# Mutating a nanobody against a putative restriction endonuclease

The starting design is a 116-residue nanobody set against the N-terminal region of a putative restriction endonuclease domain-containing protein from unclassified Bacteroidota.

Target sequence: MSTAVAPRRTTVEEYLTLDAEADEVRYEYLDGRVWALAGATPPHNLVKDNVRTELHTRIRPRECRSFTSDQRVKLADGRYVYPDVVVVCGPPEYTDESPPSLVNPKLLVEVTSESTSDRDHEDKLDAYLQLDSLQEYWIASPSRVLLTQYVRRGDEWIVRLVRGRGSTVHSDALEIDVPMESMYALVETEEDEDAGETPAEDG

Starting nanobody: EVKLVESGGGLVQPGGSLRLSCAASGSILKPPYMGWYRQTPGKQRDLVADISIVGPTEYGDSVKGRFTISRDNTKNTVYLQMNSLKPEDTAVYYCYGDYPGDDVYWGQGTQVTVSS

A model of the two together, with the target as the first chain:
Amino acid sequence: MSTAVAPRRTTVEEYLTLDAEADEVRYEYLDGRVWALAGATPPHNLVKDNVRTELHTRIRPRECRSFTSDQRVKLADGRYVYPDVVVVCGPPEYTDESPPSLVNPKLLVEVTSESTSDRDHEDKLDAYLQLDSLQEYWIASPSRVLLTQYVRRGDEWIVRLVRGRGSTVHSDALEIDVPMESMYALVETEEDEDAGETPAEDG
Amino acid sequence: EVKLVESGGGLVQPGGSLRLSCAASGSILKPPYMGWYRQTPGKQRDLVADISIVGPTEYGDSVKGRFTISRDNTKNTVYLQMNSLKPEDTAVYYCYGDYPGDDVYWGQGTQVTVSS
Repeated sequence: MSTAVAPRRTTVEEYLTLDAEADEVRYEYLDGRVWALAGATPPHNLVKDNVRTELHTRIRPRECRSFTSDQRVKLADGRYVYPDVVVVCGPPEYTDESPPSLVNPKLLVEVTSESTSDRDHEDKLDAYLQLDSLQEYWIASPSRVLLTQYVRRGDEWIVRLVRGRGSTVHSDALEIDVPMESMYALVETEEDEDAGETPAEDG
Repeated sequence: EVKLVESGGGLVQPGGSLRLSCAASGSILKPPYMGWYRQTPGKQRDLVADISIVGPTEYGDSVKGRFTISRDNTKNTVYLQMNSLKPEDTAVYYCYGDYPGDDVYWGQGTQVTVSS
């Protein structure tokens, strides 16, 4: 079939309308390009739900609130994204656009997917780290008990790797501790498979 | 897989009218743009009309004032009202949808013939 139609650059207004009218799909946007967010795997969804649940119960005394995948965030570079979990402390701030987008998250969490794990880690990292309100950025693996935690320290960011169900994630920004075991509750991971298979082999 | 199904083509006399429709199915995605091209034998496809999800339209010069494009975003369906048809409008009319990720899909085409 002919491809004579030239690619069009989607305007922000077109993107916001497309996304607002979507029923079961969210779209992300940067610089005239729109990407549909694919459905996530069951492990991805379980980790996301566990993380949101553990954060929700611990952040209420801090006058913070959390959102899952339905909260659009606009980043400093003009990117529109739907992080897996968003935490805002104090009054949420929004764009003047319709529909509005959040601009002041304190913590963002992404659970990687098979198709975007390296790309999510690299492409979004710089954009998130430029966001003045952001104090922490977490990247959780759906297949291994592993969380990469970026923490703002003045003009720098430090990186912590938290591994294993016996470990605890400490958030300096939120002043909470979240056990890795609870974030990975009911999630079958590579560690579970290796532990069960390796000790059971005779030989 | 996205499928675009055209209907409404046929034979009509000069000065007559036809209404084409095209429904997109097979994806939950909505295309930012939908529209129509047409092709006569031995020529390239020419833009007839397209319409943005937010309303703005574009028309080929030869059809302005005679053709009107509209769309129903809830059904992912585009319509082309063709009035004051001329023999030069005789062509195969192809529906298209320009989807997120720069994916463009085409219908199989519907023949419009304007003849006495």

All structures and mutation effects here are computed rather than measured. Numbering runs sequentially along each chain, not by an antibody scheme, and residues are the binder's unless labelled as the target's.

In CDR1, I28 and L29 rest on target V25, with L29 also reaching target Y27 and A36. In CDR2, I53 and V54 lie along the helix carrying target E14, while D50 and E58 form salt bridges with target R8. CDR3 meets the strand around target V34, and Y37, Y96 and W106 gather around target V5. Each mutant is compared with the parent sequence, the best design up to that point.

1. Under Y33→Q, the interface is predicted to become far weaker. Tyrosine lies against target R8 and E14 and hydrogen-bonds to the latter. Glutamine can also form hydrogen bonds, yet the mutant has no reliable placement, suggesting that the ring matters.

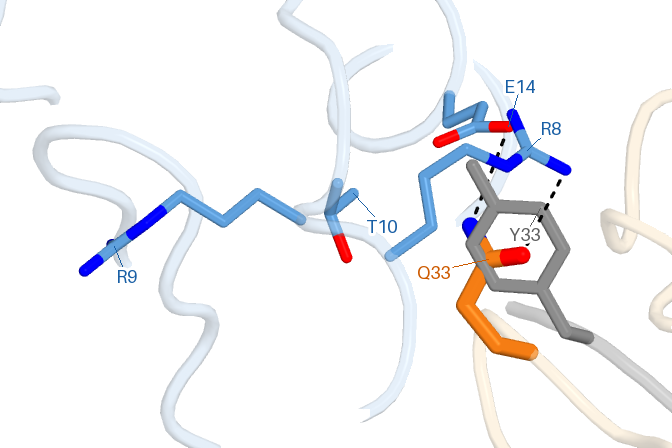
Y33→Q near target R8 and E14, with the old side chain gray, the new one orange and target residues blue. Dashes in these pictures mark polar contacts in a single prediction; only those that persist from model to model count as bonds in the text.

2. The predicted effect of P32→I on binding is roughly neutral. Proline only grazes target T10 and L18, whereas isoleucine settles against both and target V34. However, K30 loses its backbone hydrogen bond to target Y27, which may offset the gain. The parent sequence stays.

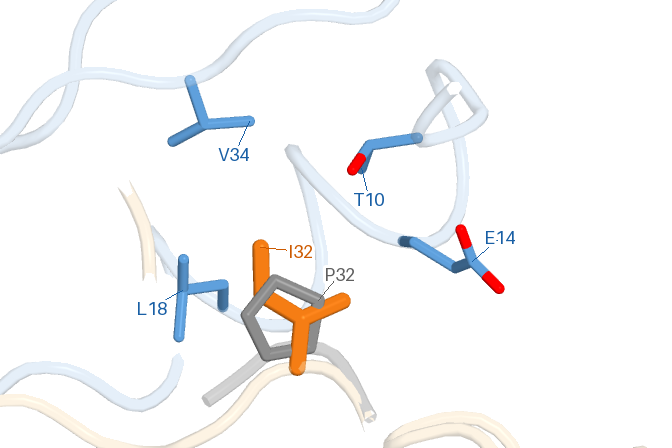
P32→I near target T10, L18 and V34.

3. L29→F/D98→N weakens predicted binding. In the parent sequence, L29 fits against target V25, Y27 and A36, and D98 just brushes target R8. The mutant's pose is uncertain, and this comparison alone cannot separate the two mutations.

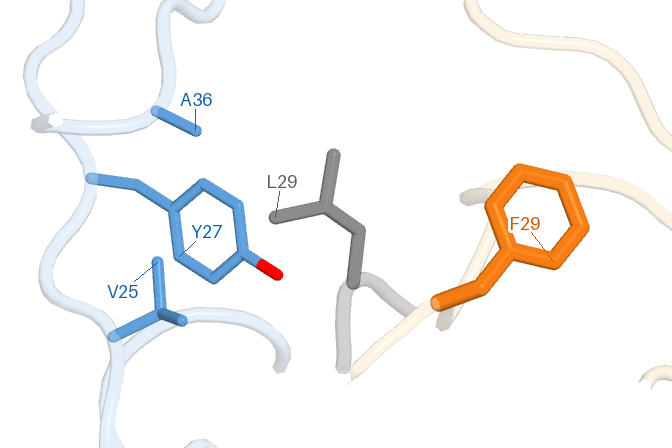
L29→F overlaid on the parent's pose, near target V25, Y27 and A36.

4. Where L29→F is made alone, predicted affinity falls steeply. No dependable pose emerges, but the rigid, larger ring probably fits poorly where leucine meets target V25, Y27 and A36. The previous mutant's milder loss hints that D98→N softens the damage.

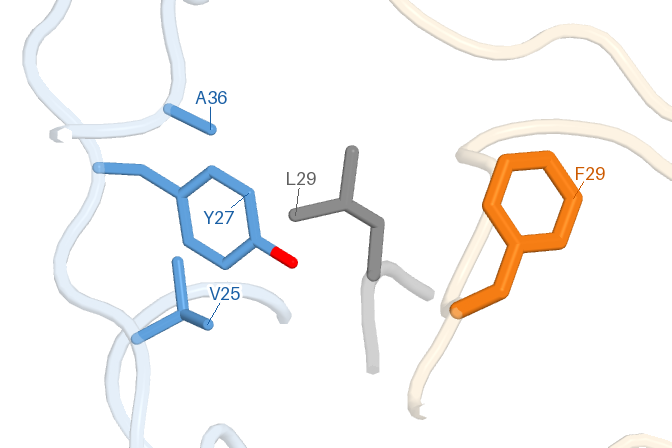
L29→F alone, overlaid on the parent's pose beside target V25, Y27 and A36.

5. In mutant P100→N, modelled binding is diminished. Proline presses against target Y27 and V34 and restricts the CDR3 backbone. The new contacts are unresolved, but polar, flexible asparagine plausibly gives up both advantages.

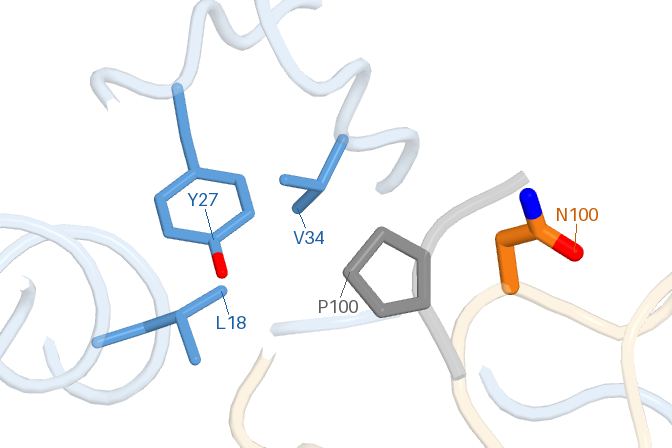
P100→N overlaid on the parent's pose, near target L18, Y27 and V34.

6. With E58→T, computed binding deteriorates versus the parent sequence. The mutant cannot be placed reliably, but short, neutral threonine cannot replace the salt bridge to target R8, a likely source of the loss.

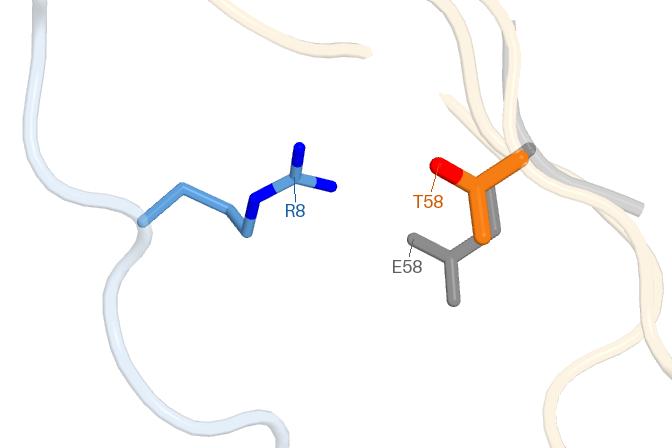
E58→T beside target R8.

7. Under L29→M/P100→M, the interface is expected to become much weaker. Both original residues lean on target Y27, and the mutant finds no clear pose. Methionine is nonpolar too, so shape seems to matter at one or both positions.

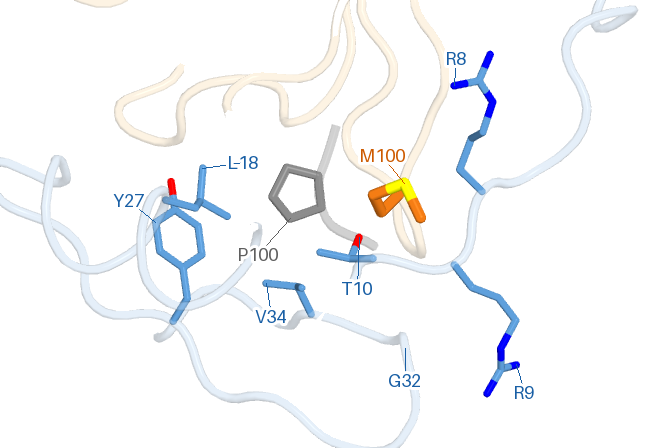
P100→M overlaid on the parent's pose, near target L18, Y27 and V34.

8. The effect of K30→H on predicted binding is a large reduction. Lysine lies against target E21 and has a backbone hydrogen bond to target Y27. Shorter, mostly neutral histidine may suit that acidic neighbour less well, though its own contacts are uncertain.

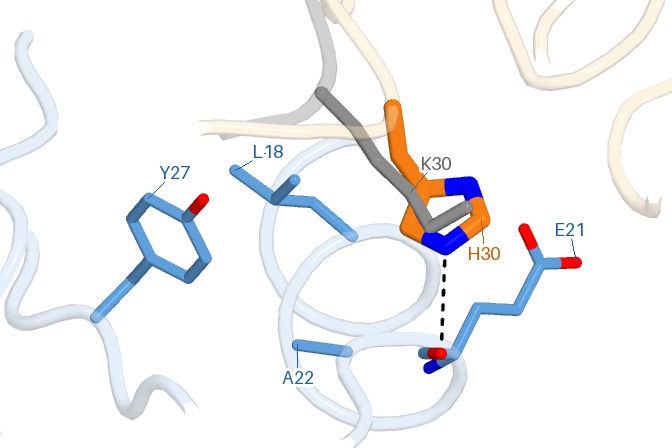
K30→H near target E21 and Y27.

9. P32→I/P56→T improves predicted binding and becomes the parent sequence. Isoleucine again turns glancing contact into packing against target T10, L18 and V34. This time K30 keeps its backbone hydrogen bond, and I53 gains contact with target T17. Position 56 makes no consistent contact before or after; since P32→I alone is neutral, threonine may help indirectly, perhaps by relaxing CDR2.

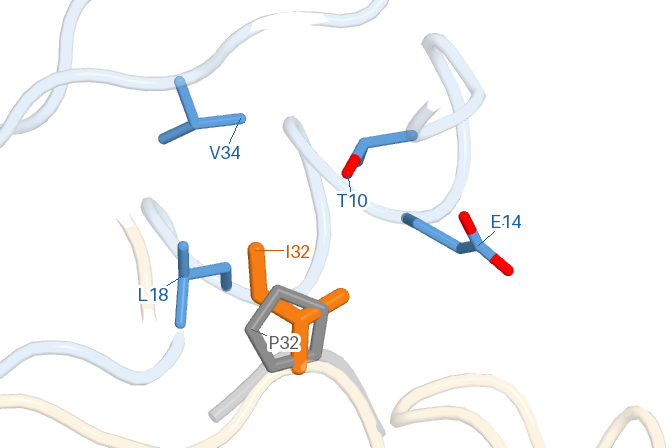
P32→I beside target T10, E14, L18 and V34.

10. Where P100→D is made, predicted affinity drops. The pose is unresolved, but aspartate would bring a charge to target Y27 and V34, where proline offers a nonpolar ring. As with asparagine, polarity appears unwelcome.

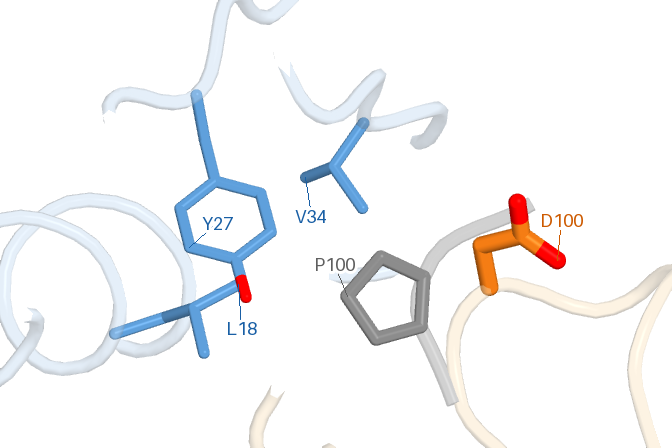
P100→D near target L18, Y27 and V34.

11. In mutant D103→A, modelled binding is essentially preserved. Neither side chain engages the target consistently, and a new contact between V104 and target V5 brings no clear benefit. The mutation is not carried forward.

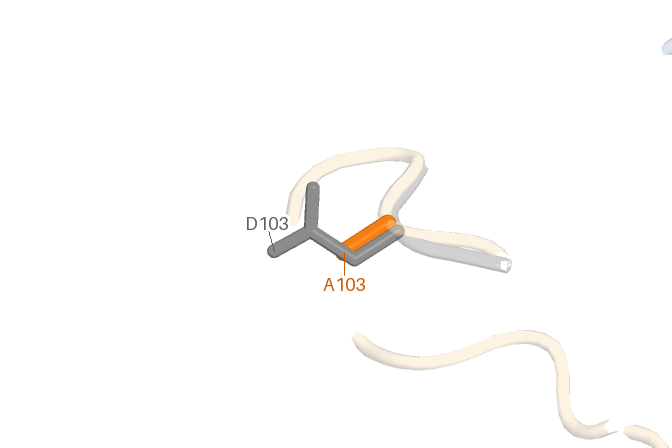
D103→A, with no target residue close enough to draw.

12. With I32→T/D50→Y, computed binding deteriorates sharply. Threonine puts a hydroxyl where isoleucine meets target T10, L18 and V34, while tyrosine removes a charge paired with target R8. Either could be responsible, and there is no trustworthy pose to inspect.

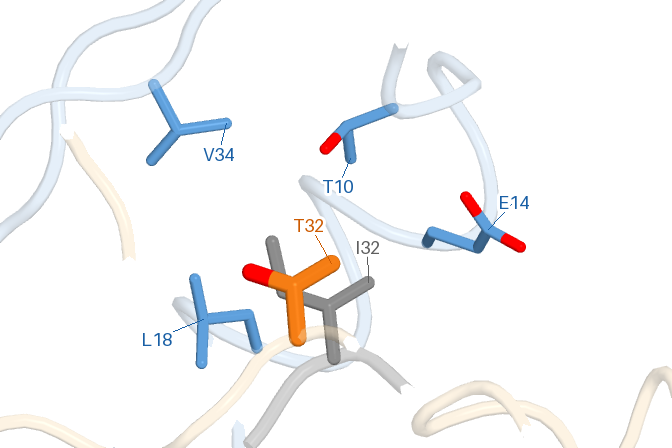
I32→T near target T10, L18 and V34.

13. Under I28→F/Y33→D, the interface is predicted to become weaker. F28 keeps the contact with target V25, but L29 loses target A36. D33 gains a salt bridge to target R8, yet trades tyrosine's packing and hydrogen bond with target E14 for a close approach of like charges. That repulsion may outweigh the bridge, although neither mutation is tested alone.

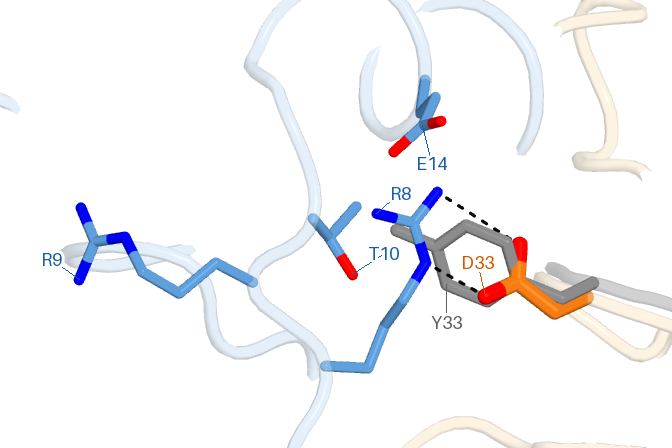
Y33→D near target R8 and E14.

14. The predicted effect of I32→S is a large reduction in binding. The mutant has no settled pose, and small, polar serine probably cannot cover target T10, L18 and V34 as isoleucine does. Even proline, which is tolerated here, offers a nonpolar surface.

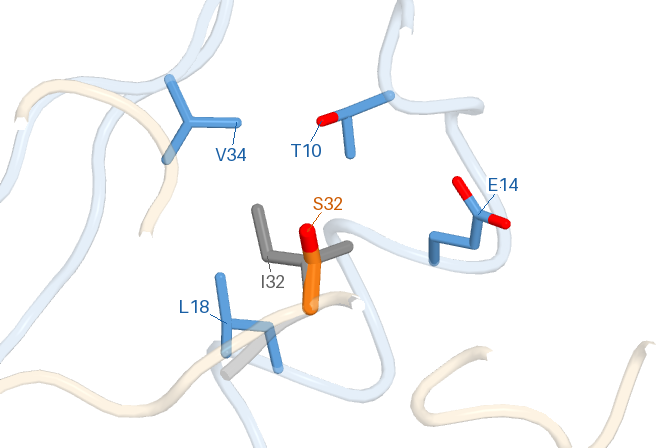
I32→S near target T10, L18 and V34.

15. L29→F/I32→L greatly weakens predicted binding. Both positions normally sit on largely nonpolar patches of the target, and the new arrangement is uncertain. Because L29→F is already very damaging alone, this says little about leucine at position 32.

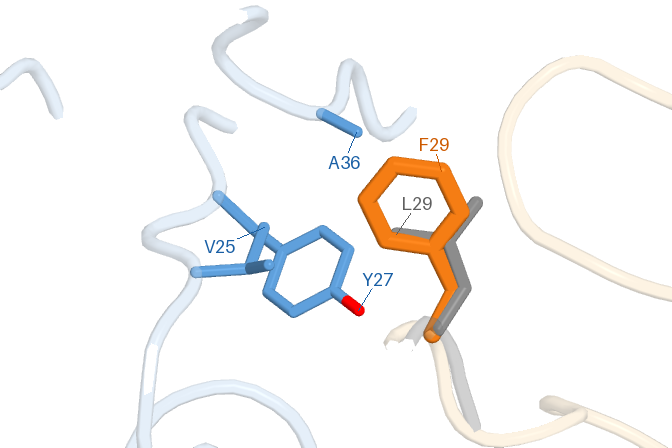
L29→F near target V25, Y27 and A36.

16. Where I53→S is made, expected affinity falls. Isoleucine covers target E14, T17 and L18, which serine merely skims. K30 also loses contact with target E21, and I32 with target L18, suggesting that I53 helps seat CDR1 against the helix.

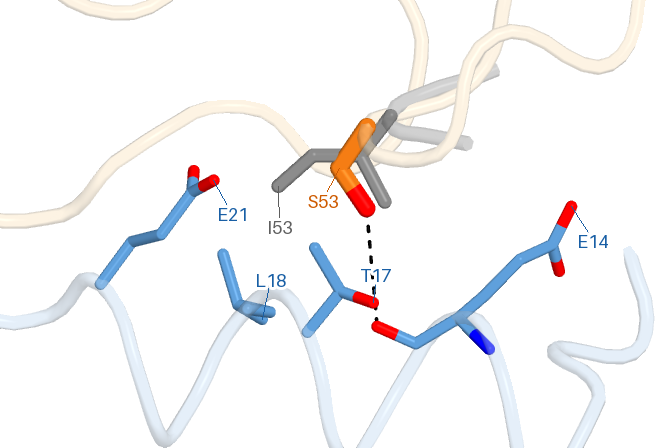
I53→S near target E14, T17 and L18.

17. In mutant Y33→F, modelled binding is enhanced, and this becomes the parent sequence. The ring still lies against target R8 and E14, although its hydrogen bond is gone and K30 no longer rests on target E21. Together with the glutamine and aspartate mutants, this points to the ring as the useful part. The contacts do not explain why removing the hydroxyl helps.

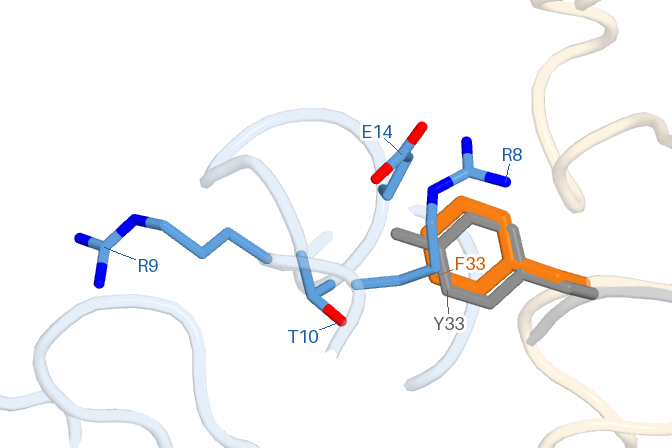
Y33→F near target R8 and E14.

18. With D98→F, computed binding improves over the parent sequence, and the mutation is kept. Aspartate hardly reaches target R8, whereas phenylalanine packs against it. An aromatic face can cover arginine's aliphatic stem or flat charged tip, which may be worth more than a poorly placed opposite charge.

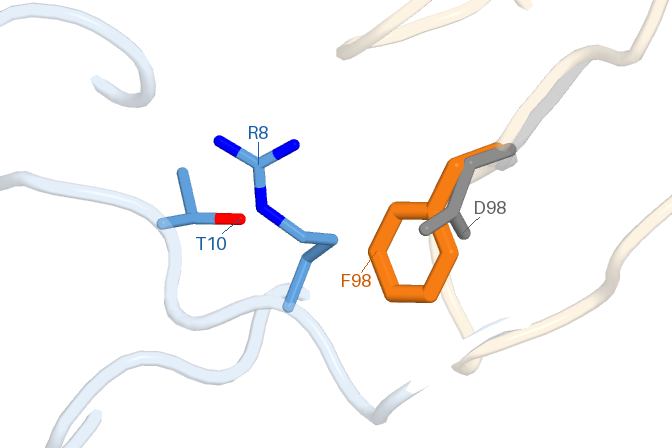
D98→F near target R8 and T10.

The best design overall is P32→I/Y33→F/P56→T/D98→F. It is predicted to bind far better than the start, with moderate confidence in the modelled interface.

Final sequence: EVKLVESGGGLVQPGGSLRLSCAASGSILKPIFMGWYRQTPGKQRDLVADISIVGTTEYGDSVKGRFTISRDNTKNTVYLQMNSLKPEDTAVYYCYGFYPGDDVYWGQGTQVTVSS

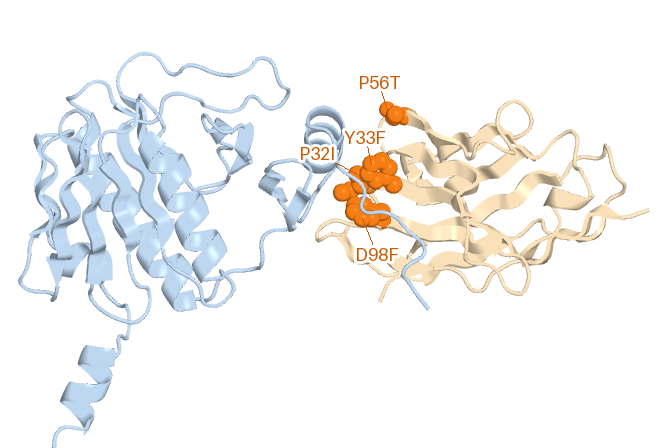
The final complex, with the target pale blue, the binder pale orange and side chains that differ from the start as orange spheres.

The predictions favor a binder that surrounds target R8 with acids at positions 50 and 58 and phenylalanine rings at 33 and 98. Across the target's helix and strands, they favor closely fitted nonpolar side chains: L29, I53, P100 and I32, the last paired with T56. The best design also keeps several features that are never varied: aromatics around target V5, a hydrogen bond from S52 to target E14, backbone pairing of G101 with target V34, and a salt bridge from D102 to target R33.

The predictions disfavor phenylalanine at 29, histidine at 30, serine at 32 or 53, polar replacements for P100, and loss of the ring at 33 or the acid at 58. Any new acid near target R8 needs care, because target E14 lies close by.